# Fitting a minibinder to protoporphyrinogen oxidase

On the surface of protoporphyrinogen oxidase from Amycolatopsis, a short helix presents a patch of leucine, alanine and valine side chains. A methionine in a nearby loop extends this greasy area, while arginines, histidines and threonines form a polar rim. A helical minibinder of 79 residues was modelled over this surface and then mutated.

Target sequence: MKVLVAVASRHGATQEIAEEIGRELRSVLGEHTDVAVHPVTEVGGVSGYDAVVLGSAVYMGHWLTAATDFVHHNREELTMVPVWLFSSGPVGSPPRPEQDPLELGALRRLIRAREHRLFAGRVDRHRLGLAERALLVALHVADGDYRDWQDIRSWARRIAAMLPAGAAYSERVGDPS

Starting binder: SEEERERDIETLKIEIEAAEELIEGRKEKGARILIERLAPGSPEQAEFLRRLFVETPHSRELYEDILADLKRRLEALEQ

A model of the two together, with the target as the first chain:
């Protein structure tokens, strides 16, 4: 089984979330599953994968253009496999998006994604746009790394449990052959 | 990519223009620039931006700090 974790990230924080998801999937799914973690711009296509986890940083309520372009370019293949979506951004309390990105409803319908999760991000005010920085000041959010790695890993484990390799791995009872 | 750089430059120019209007106290005009150029086709996002910039008090110093950051980033991209 082959799993793709594809991600669009501007400053690395969302890329690191994707890498942790990939590591956790490898840990749970075991040696019979290849887990590839790539920026969306480095993925030539999805037709060789059995499942996709796709995430993007969120700015001004939008996924990065690279992520939405990836979905549109690969929409037919993405409808043929299970897809999980995630977003990360620096707003809210704890700092994470309170609402889905504006594109998300349409994107989920287009590719029939199974779930979307919102994760807290890393806040660096000098990398934010005008609206995002004004919002963080209004919410009294300080700079810092607000990512909840336990939440991220738990989500990855739930994804693994929904894949056939996760169930088959659990039934082998400690003998990976 | 060159297209991503050009998009980032254009986004920064839009935000600089809006920040300059906000510094001058023209809150409705500053918000409108952001709504029309950065949030097309979303009434929810437009209302959010209006509440954020028209109805929520922010200091002139905040906008001046933001403007300085935006200009530094634009200069870096144009080099």
């Amino acid at each position: 089984m082959k799993v793709l974790v594809a991600v669009a990230s501007r400053h690395g924080a969302t890329q690191e979330i994707a890498e942790e998801i990939g590591r956790e999937l490898r840990s749970v799914l075991g040696e019979h599953t290849d887990v590839a973690v790539h920026p969306v711009t480095e993925v030539g296509g999805v037709s060789g994968y059995d499942a996709v986890v796709l995430g993007s940083a969120v700015y001004m309520g939008h996924w990065l253009t690279a992520a939405t372009d990836f979905v549109h370019h690969n929409r037919e293949e993405l409808t043929m496999v299970p897809v999980w979506l995630f977003s990360s951004g620096p707003v809210g309390s704890p700092p994470r998006p309170e609402q889905d990105p504006l594109e998300l409803g349409a994107l989920r319908r287009l590719i029939r994604a199974r779930e979307h999760r919102l994760f807290a991000g890393r806040v660096d005010r000098h990398r934010l746009g005008l609206a995002e920085r004004a919002l963080l000041v209004a919410l009294h959010v300080a700079d810092g790394d607000y990512r909840d790695w336990q939440d991220i890993r738990s989500w990855a484990r739930r994804i693994a449990a929904m894949l056939p390799a996760g169930a088959a791995y659990s039934e082998r009872v400690g003998d990976p052959s | 990519s060159e297209e991503e750089r050009e998009r980032d430059i254009e986004t920064l120019k839009i935000e600089i223009e809006a920040a300059e209007e906000l510094i001058e106290g023209r809150k409705e005009k500053g918000a409108r620039i952001l709504i029309e150029r950065l949030a097309p086709g979303s009434p929810e996002q437009a209302e959010f931006l209006r509440r954020l910039f028209v109805e929520t008090p922010h200091s002139r110093e905040l906008y001046e700090d933001i403007l300085a950051d935006l200009k530094r980033r634009l200069e870096a991209l144009e080099q």

Nothing here was measured: the structures and all effects on binding are a prediction model's guesses, presumably sensible ones. Each variant was made from the best design so far, called the baseline, and compared with it.

## The hydrophobic patch and its rim

The first variant combined D8→E, L22→F, L34→M and L49→A, and it came out ahead in the prediction. In binder helix 1, D8 had only grazed target R10, whereas the longer glutamate formed a salt bridge with it. F22 rested against target L130, as the leucine had. M34, in helix 2, kept its own contact with L130 and also reached target M60 and A131, while the small A49 largely withdrew from M60. Binder E3 and E4 settled against target T41, although this put E4 near the like charge of target E42. Better reach may explain the gain, but no single mutation can be credited. All four entered the baseline.

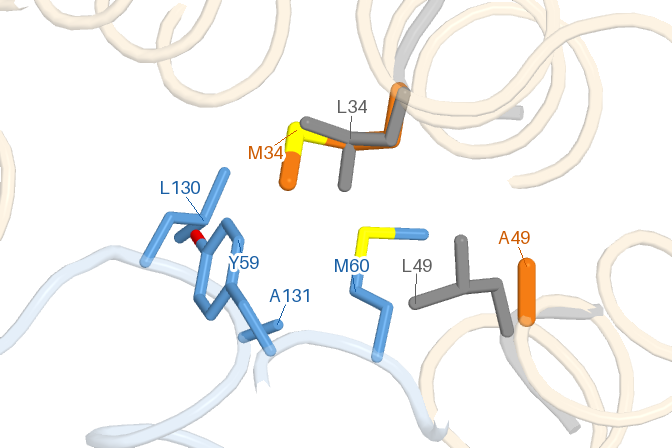
L34→M and L49→A near target M60, L130 and A131, with the old binder laid onto the new pose, old side chains in gray, new ones in orange and target residues in blue. The close-ups each come from a single predicted structure, whose polar contacts are dashed; the discussion ignores those that don't recur across predictions.

With R7→F, E44→M, T56→I and D69→Y, predicted binding was greatly reduced, and the binder could not be placed reliably. Binder R7 had formed a salt bridge with target D69, and the binder's own D69 had paired with target R133. Uncharged aromatic rings cannot replace those pairings, a plausible cause of the drop. Binder positions 44 and 56 had made little or no contact.

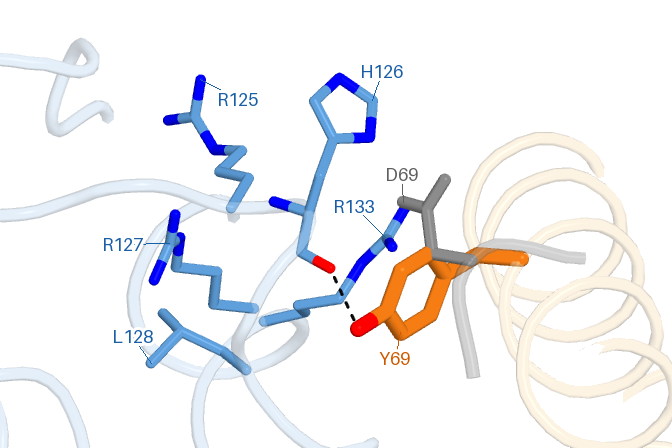
D69→Y beside target H126, R127 and R133.

S1→N, E4→D, E8→K and Q45→Y together scored far below the baseline. Binder S1 and E4 had lain against the target stretch from P39 to E42, and Q45 had brushed target M60 and L102. No dependable pose emerged, but lysine at position 8 would face target R10 with a like charge, turning attraction into repulsion.

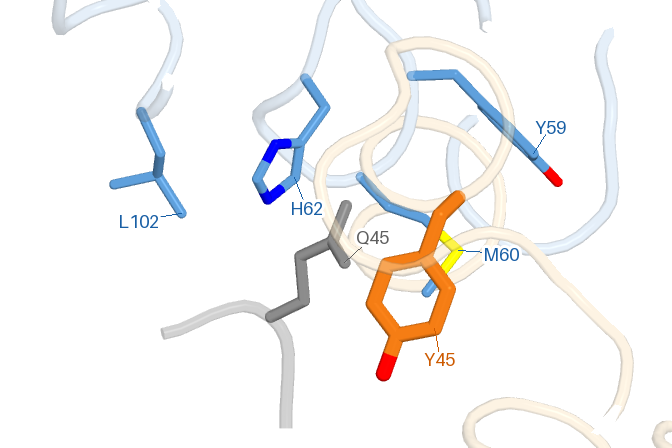
Q45→Y near target M60, H62 and L102, with the variant laid onto the earlier pose.

## Along the target helix

The set I35→V, F48→I, L62→W and D69→E fell far behind in the prediction. Binder L62, in helix 4, had touched target V137, and tryptophan spread across L130, R133 and A134 as well. However, I48 traded target L135 for M60, V35 lost a faint touch on M60, and E69 kept the salt bridge to target R133 but lost the hydrogen bond to H126. Binder E3 and E4 also left target T41. Wider coverage at one position evidently did not rescue the whole set.

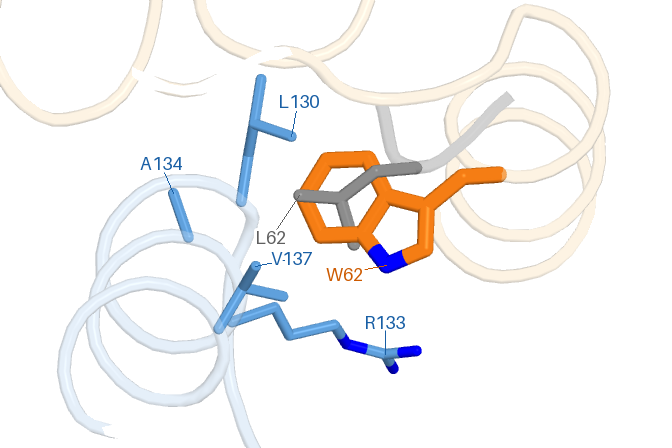
L62→W against target L130, R133, A134 and V137.

For E8→H, E44→Q, F48→R and F53→L, predicted affinity was much lower, and the binder's position was uncertain. The two phenylalanines of binder helix 3 had leaned on target L135 and A131, respectively. Bringing a charged arginine to that nonpolar surface could be costly, as could giving target R10 a mostly neutral histidine in place of glutamate.

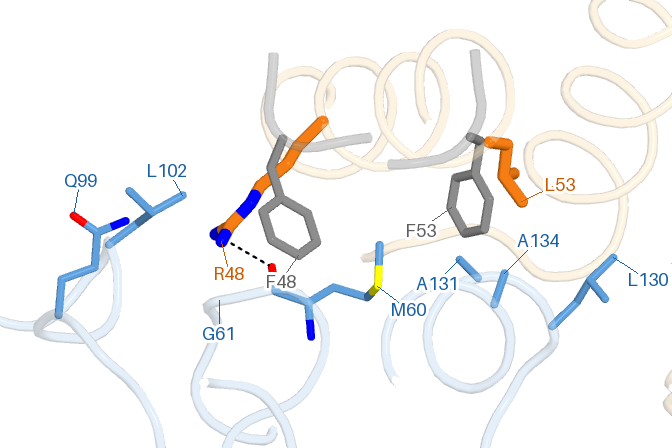
F53→L and F48→R near target M60, L102, L130 and A131.

A variant carrying S1→R, L52→M, F53→Y and H58→W landed far behind in the prediction. Binder L52, F53 and H58 had covered target A131, A134 and L135 between them. Alanines let a partner approach closely, so an added hydroxyl or a larger ring may have fitted poorly, though there was no trustworthy pose to check.

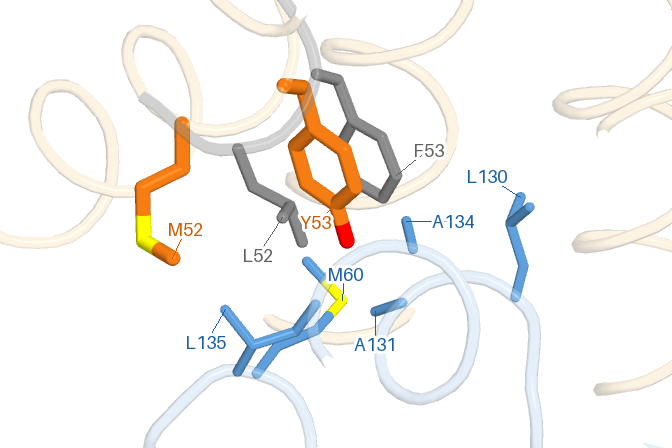
L52→M and F53→Y by target A131, A134 and L135, overlaid on the earlier pose.

L12→D, F53→M, D65→E and I66→M sharply reduced predicted binding. Binder I66 had nestled against target L130 and R133, and F53 against A131, while L12 and D65 were marginal contacts. The model found no convincing arrangement. Flexible methionines may hold this patch less well than a rigid ring and a branched side chain.

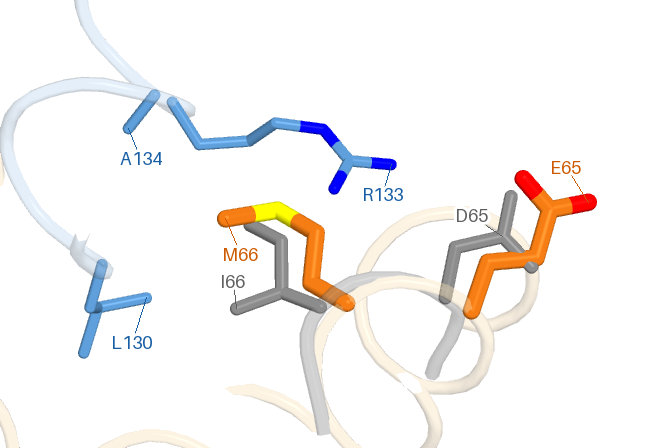
I66→M and D65→E beside target L130, R133 and A134, overlaid on the earlier pose.

## Target R10 and the methionine loop

Next came E4→H, R7→I, E15→I and D65→W, which scored far below the baseline. Binder E15 had tied several parts of the site together, with a salt bridge to target R10 and hydrogen bonds to Y59 and the backbone of L130. An isoleucine side chain can make none of these, nor the polar contacts of binder R7. Those losses may be why no reliable complex was obtained.

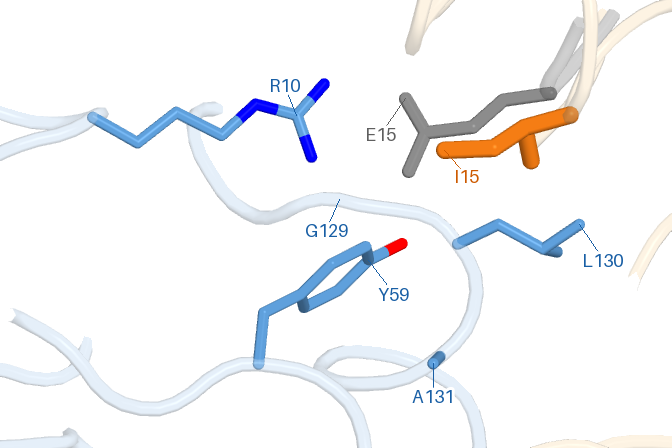
E15→I among target R10, Y59, G129 and L130, overlaid on the earlier pose.

Predicted affinity was far lower with E4→F, E8→K, F48→W and L62→I, and the pose was unresolved. The charge facing target R10 was again reversed, while the binder side chains on target L135 and V137 changed shape. Either could have contributed.

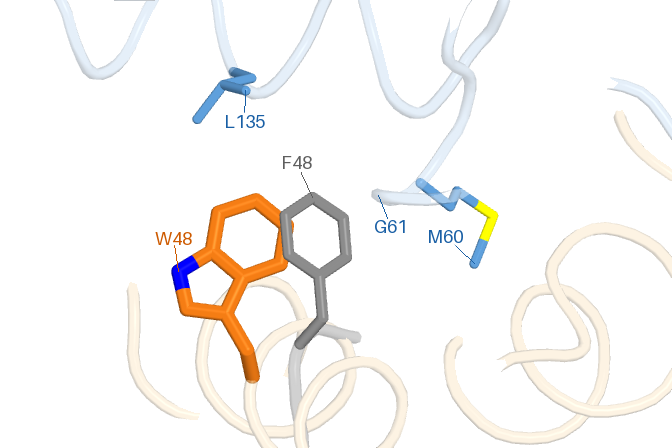
F48→W near target M60, G61 and L135, overlaid on the earlier pose.

On its own, L38→P left the binder far behind in the prediction. L38 had only skimmed target Y59, so lost contact hardly explains why the binder could no longer be docked with confidence. Proline lacks the backbone hydrogen bond donor that a helix needs, and it probably disrupted binder helix 2.

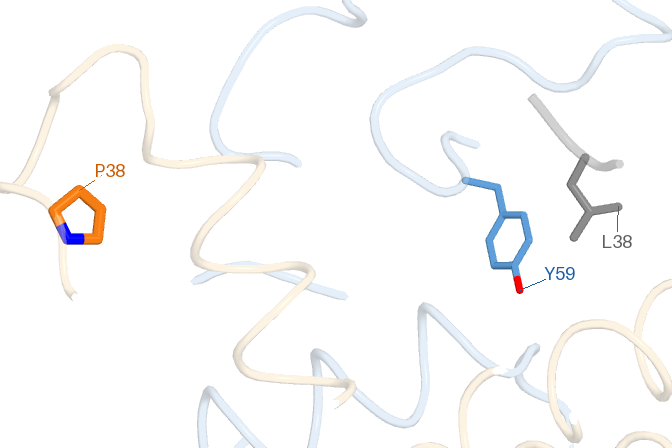
L38→P beside target Y59, overlaid on the earlier pose.

The combination of E8→D, M34→L, S42→N and Q45→M scored far below the baseline. D8 no longer held target R10, and L34 kept target L130 but gave up M60 and A131. M45 did reach M60, while N42 made no lasting contact. Binder R7 also lost its hydrogen bond to target T65. The result fits a preference for longer side chains at binder positions 8 and 34, without isolating either.

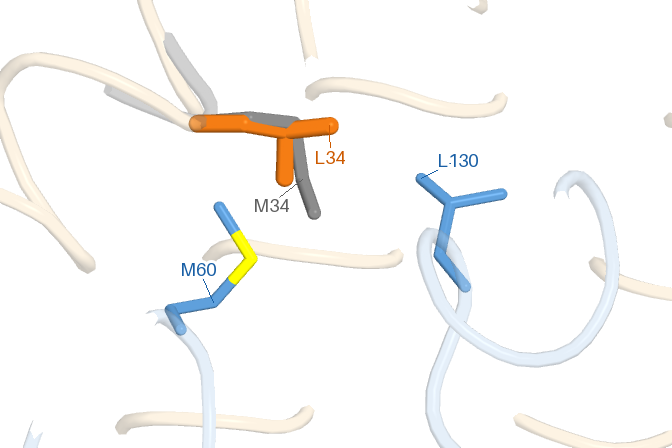
M34→L near target M60 and L130, with the old binder laid onto the new pose.

## The edges of the site

The single mutation H58→W greatly reduced predicted binding. From its loop in the binder, histidine had touched target A134, and tryptophan added L130. Elsewhere, however, binder E3, R7 and E8 lost contacts with target T41, T65 and R10, respectively. The bulky ring may have shifted the binder at the expense of helix 1.

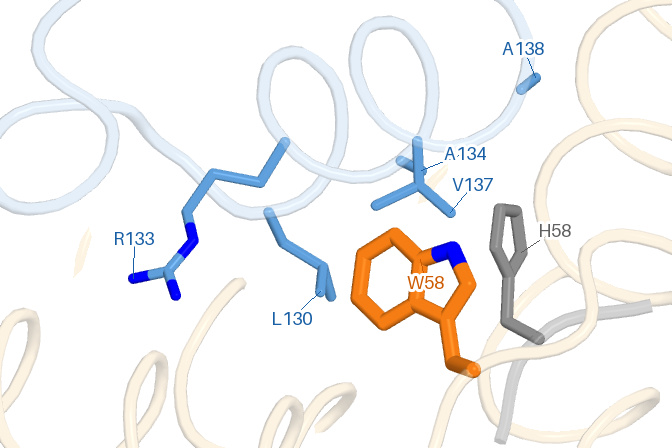
H58→W alongside target L130, A134 and V137.

With E8→Q, A18→P, S42→L and D65→V, predicted affinity was much lower, and no clear binding mode appeared. Glutamine removed the charge that had paired with target R10. The other three positions had scarcely met the target, but a proline within binder helix 1 could have damaged the fold.

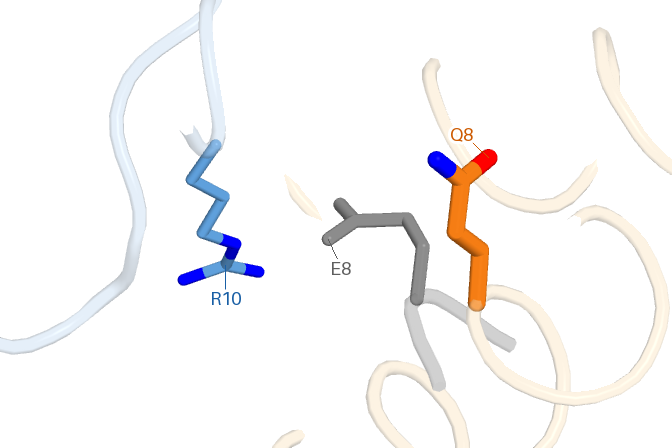
E8→Q opposite target R10, overlaid on the earlier pose.

Changing only E3→Q put the variant behind in the prediction. Binder E3 had rested on target T41, whereas glutamine found no stable partner. The two side chains are similar in size, which suggests that the charge helped to position this end of helix 1.

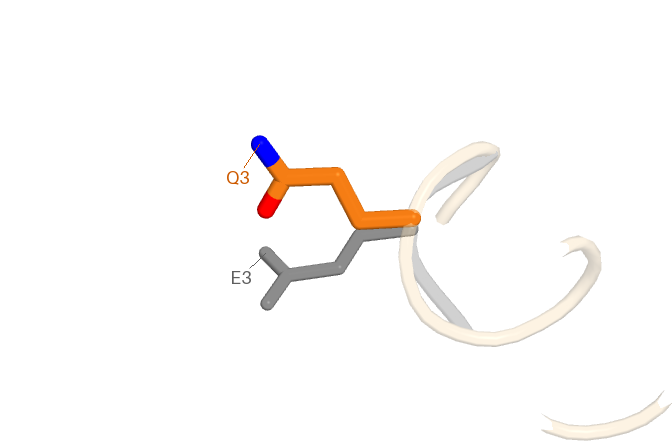
E3→Q, with the old binder laid onto the new pose and no target residue near enough to draw.

## The loops flanking the patch

K29→R, M34→L, Q45→M and R73→Q together scored below the baseline. L34 again lost target M60 and A131, while M45 gained M60 and G61. In binder helix 4, Q73 removed a positive charge near target R10 and still hydrogen bonded to the target backbone. Binder position 29 made no steady contact in either form. With gains and losses mixed, this variant alone could not separate their effects.

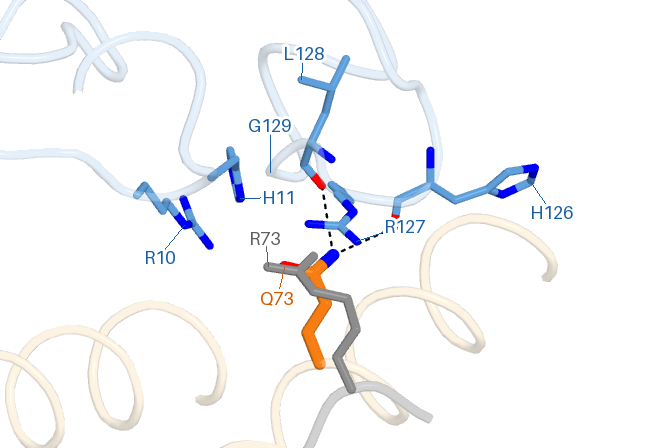
R73→Q near target R10, H126, R127 and L128.

Predicted binding was strongly reduced by E8→D, K27→R, S42→D and Q45→M. Binder D42 gained a hydrogen bond to target H62, and M45 lay against target M60, G61 and L102, while R27 stayed off the interface. But D8 lost target R10, and binder E3 and E4 slipped off target T41. The new loop contacts apparently could not compensate for a loosened helix 1.

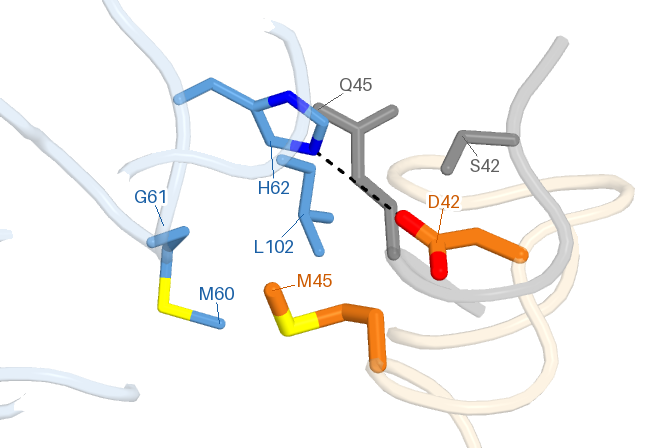
Q45→M and S42→D by target M60, G61, H62 and L102.

Made alone, R73→Q improved predicted binding and was carried into the baseline. Binder R73 had hydrogen bonded to the backbone of target R127 and L128, but sat close to the positive target R10. Glutamine bonded to the backbone of H126 and L128 and stayed against R127, presumably preserving the grip while relieving the repulsion. The earlier set containing this mutation was therefore probably held back by its other members.

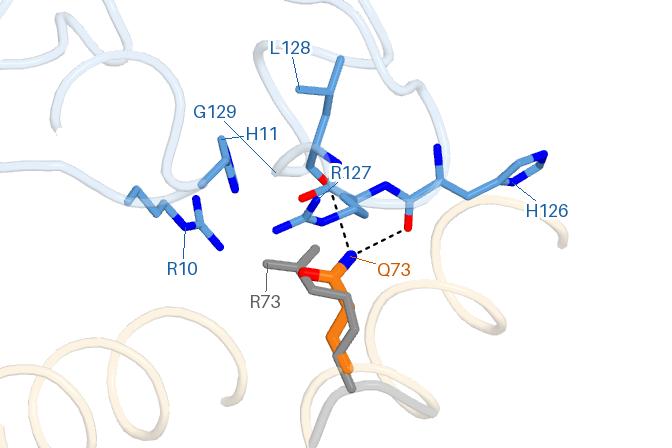
R73→Q with target R10 and the stretch from H126 to G129.

For M34→I, predicted affinity was lower than that of the new baseline. Both side chains touched target M60 and L130, so the local contacts do not explain the difference. Binder E8 did lose its close packing against target R10, perhaps because the stiffer, branched isoleucine altered how the binder sat.

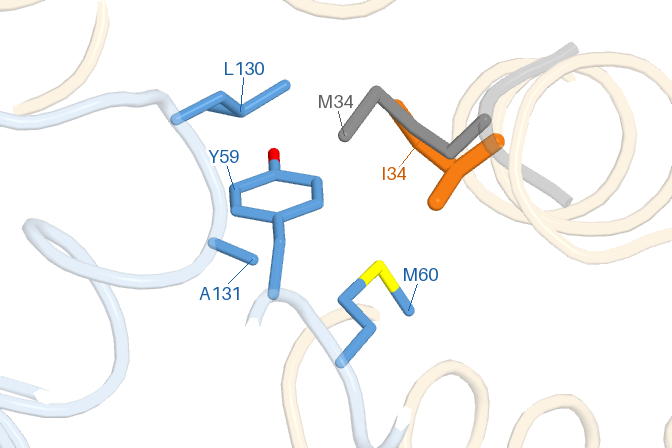
M34→I among target Y59, M60, L130 and A131.

## What this surface asks of a binder

The best design carried D8→E, L22→F, L34→M, L49→A and R73→Q, and it came out far ahead of the start in the prediction, with a confidently modelled interface.

Final binder: SEEEREREIETLKIEIEAAEEFIEGRKEKGARIMIERLAPGSPEQAEFARRLFVETPHSRELYEDILADLKRQLEALEQ

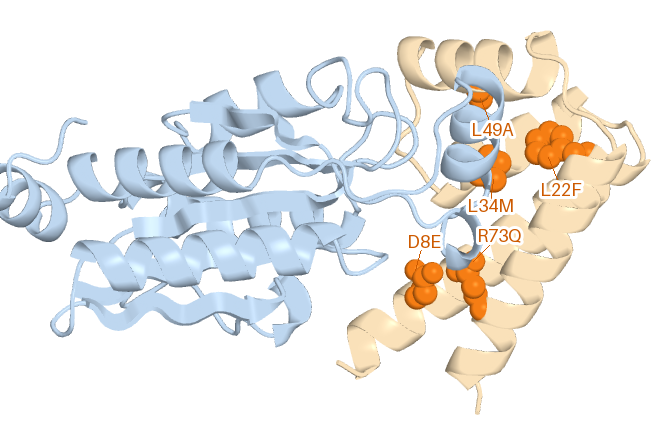
The final complex, with the target in pale blue, the binder in pale orange and side chains that differ from the start as orange spheres.

The predictions favor a hydrophobic cradle around target L130, built from binder F22, M34, F53, Y63, I66 and L70. Binder L52 and L62 continue it along the target helix, and F48 covers target M60. At binder position 34, methionine was preferred to isoleucine in a direct comparison, and to leucine in mixed ones.

Around that core, they favor matched polar side chains: glutamates at binder positions 8 and 15 for target R10, aspartate at 69 for target H126 and R133, arginine at 7 for target T65 and D69, and glutamate at 3 beside target T41. At binder position 73, neutral glutamine suits the target backbone better than arginine does. Among these, only positions 3 and 73 were tested singly.

The predictions argue against positive charge near target R10, a shorter or uncharged residue at binder position 8, proline within the helices, and tryptophan at position 58. Extra local contact repeatedly went with lower predicted affinity when helix 1 lost part of its hold on the rim, so each mutation is best judged across the whole interface.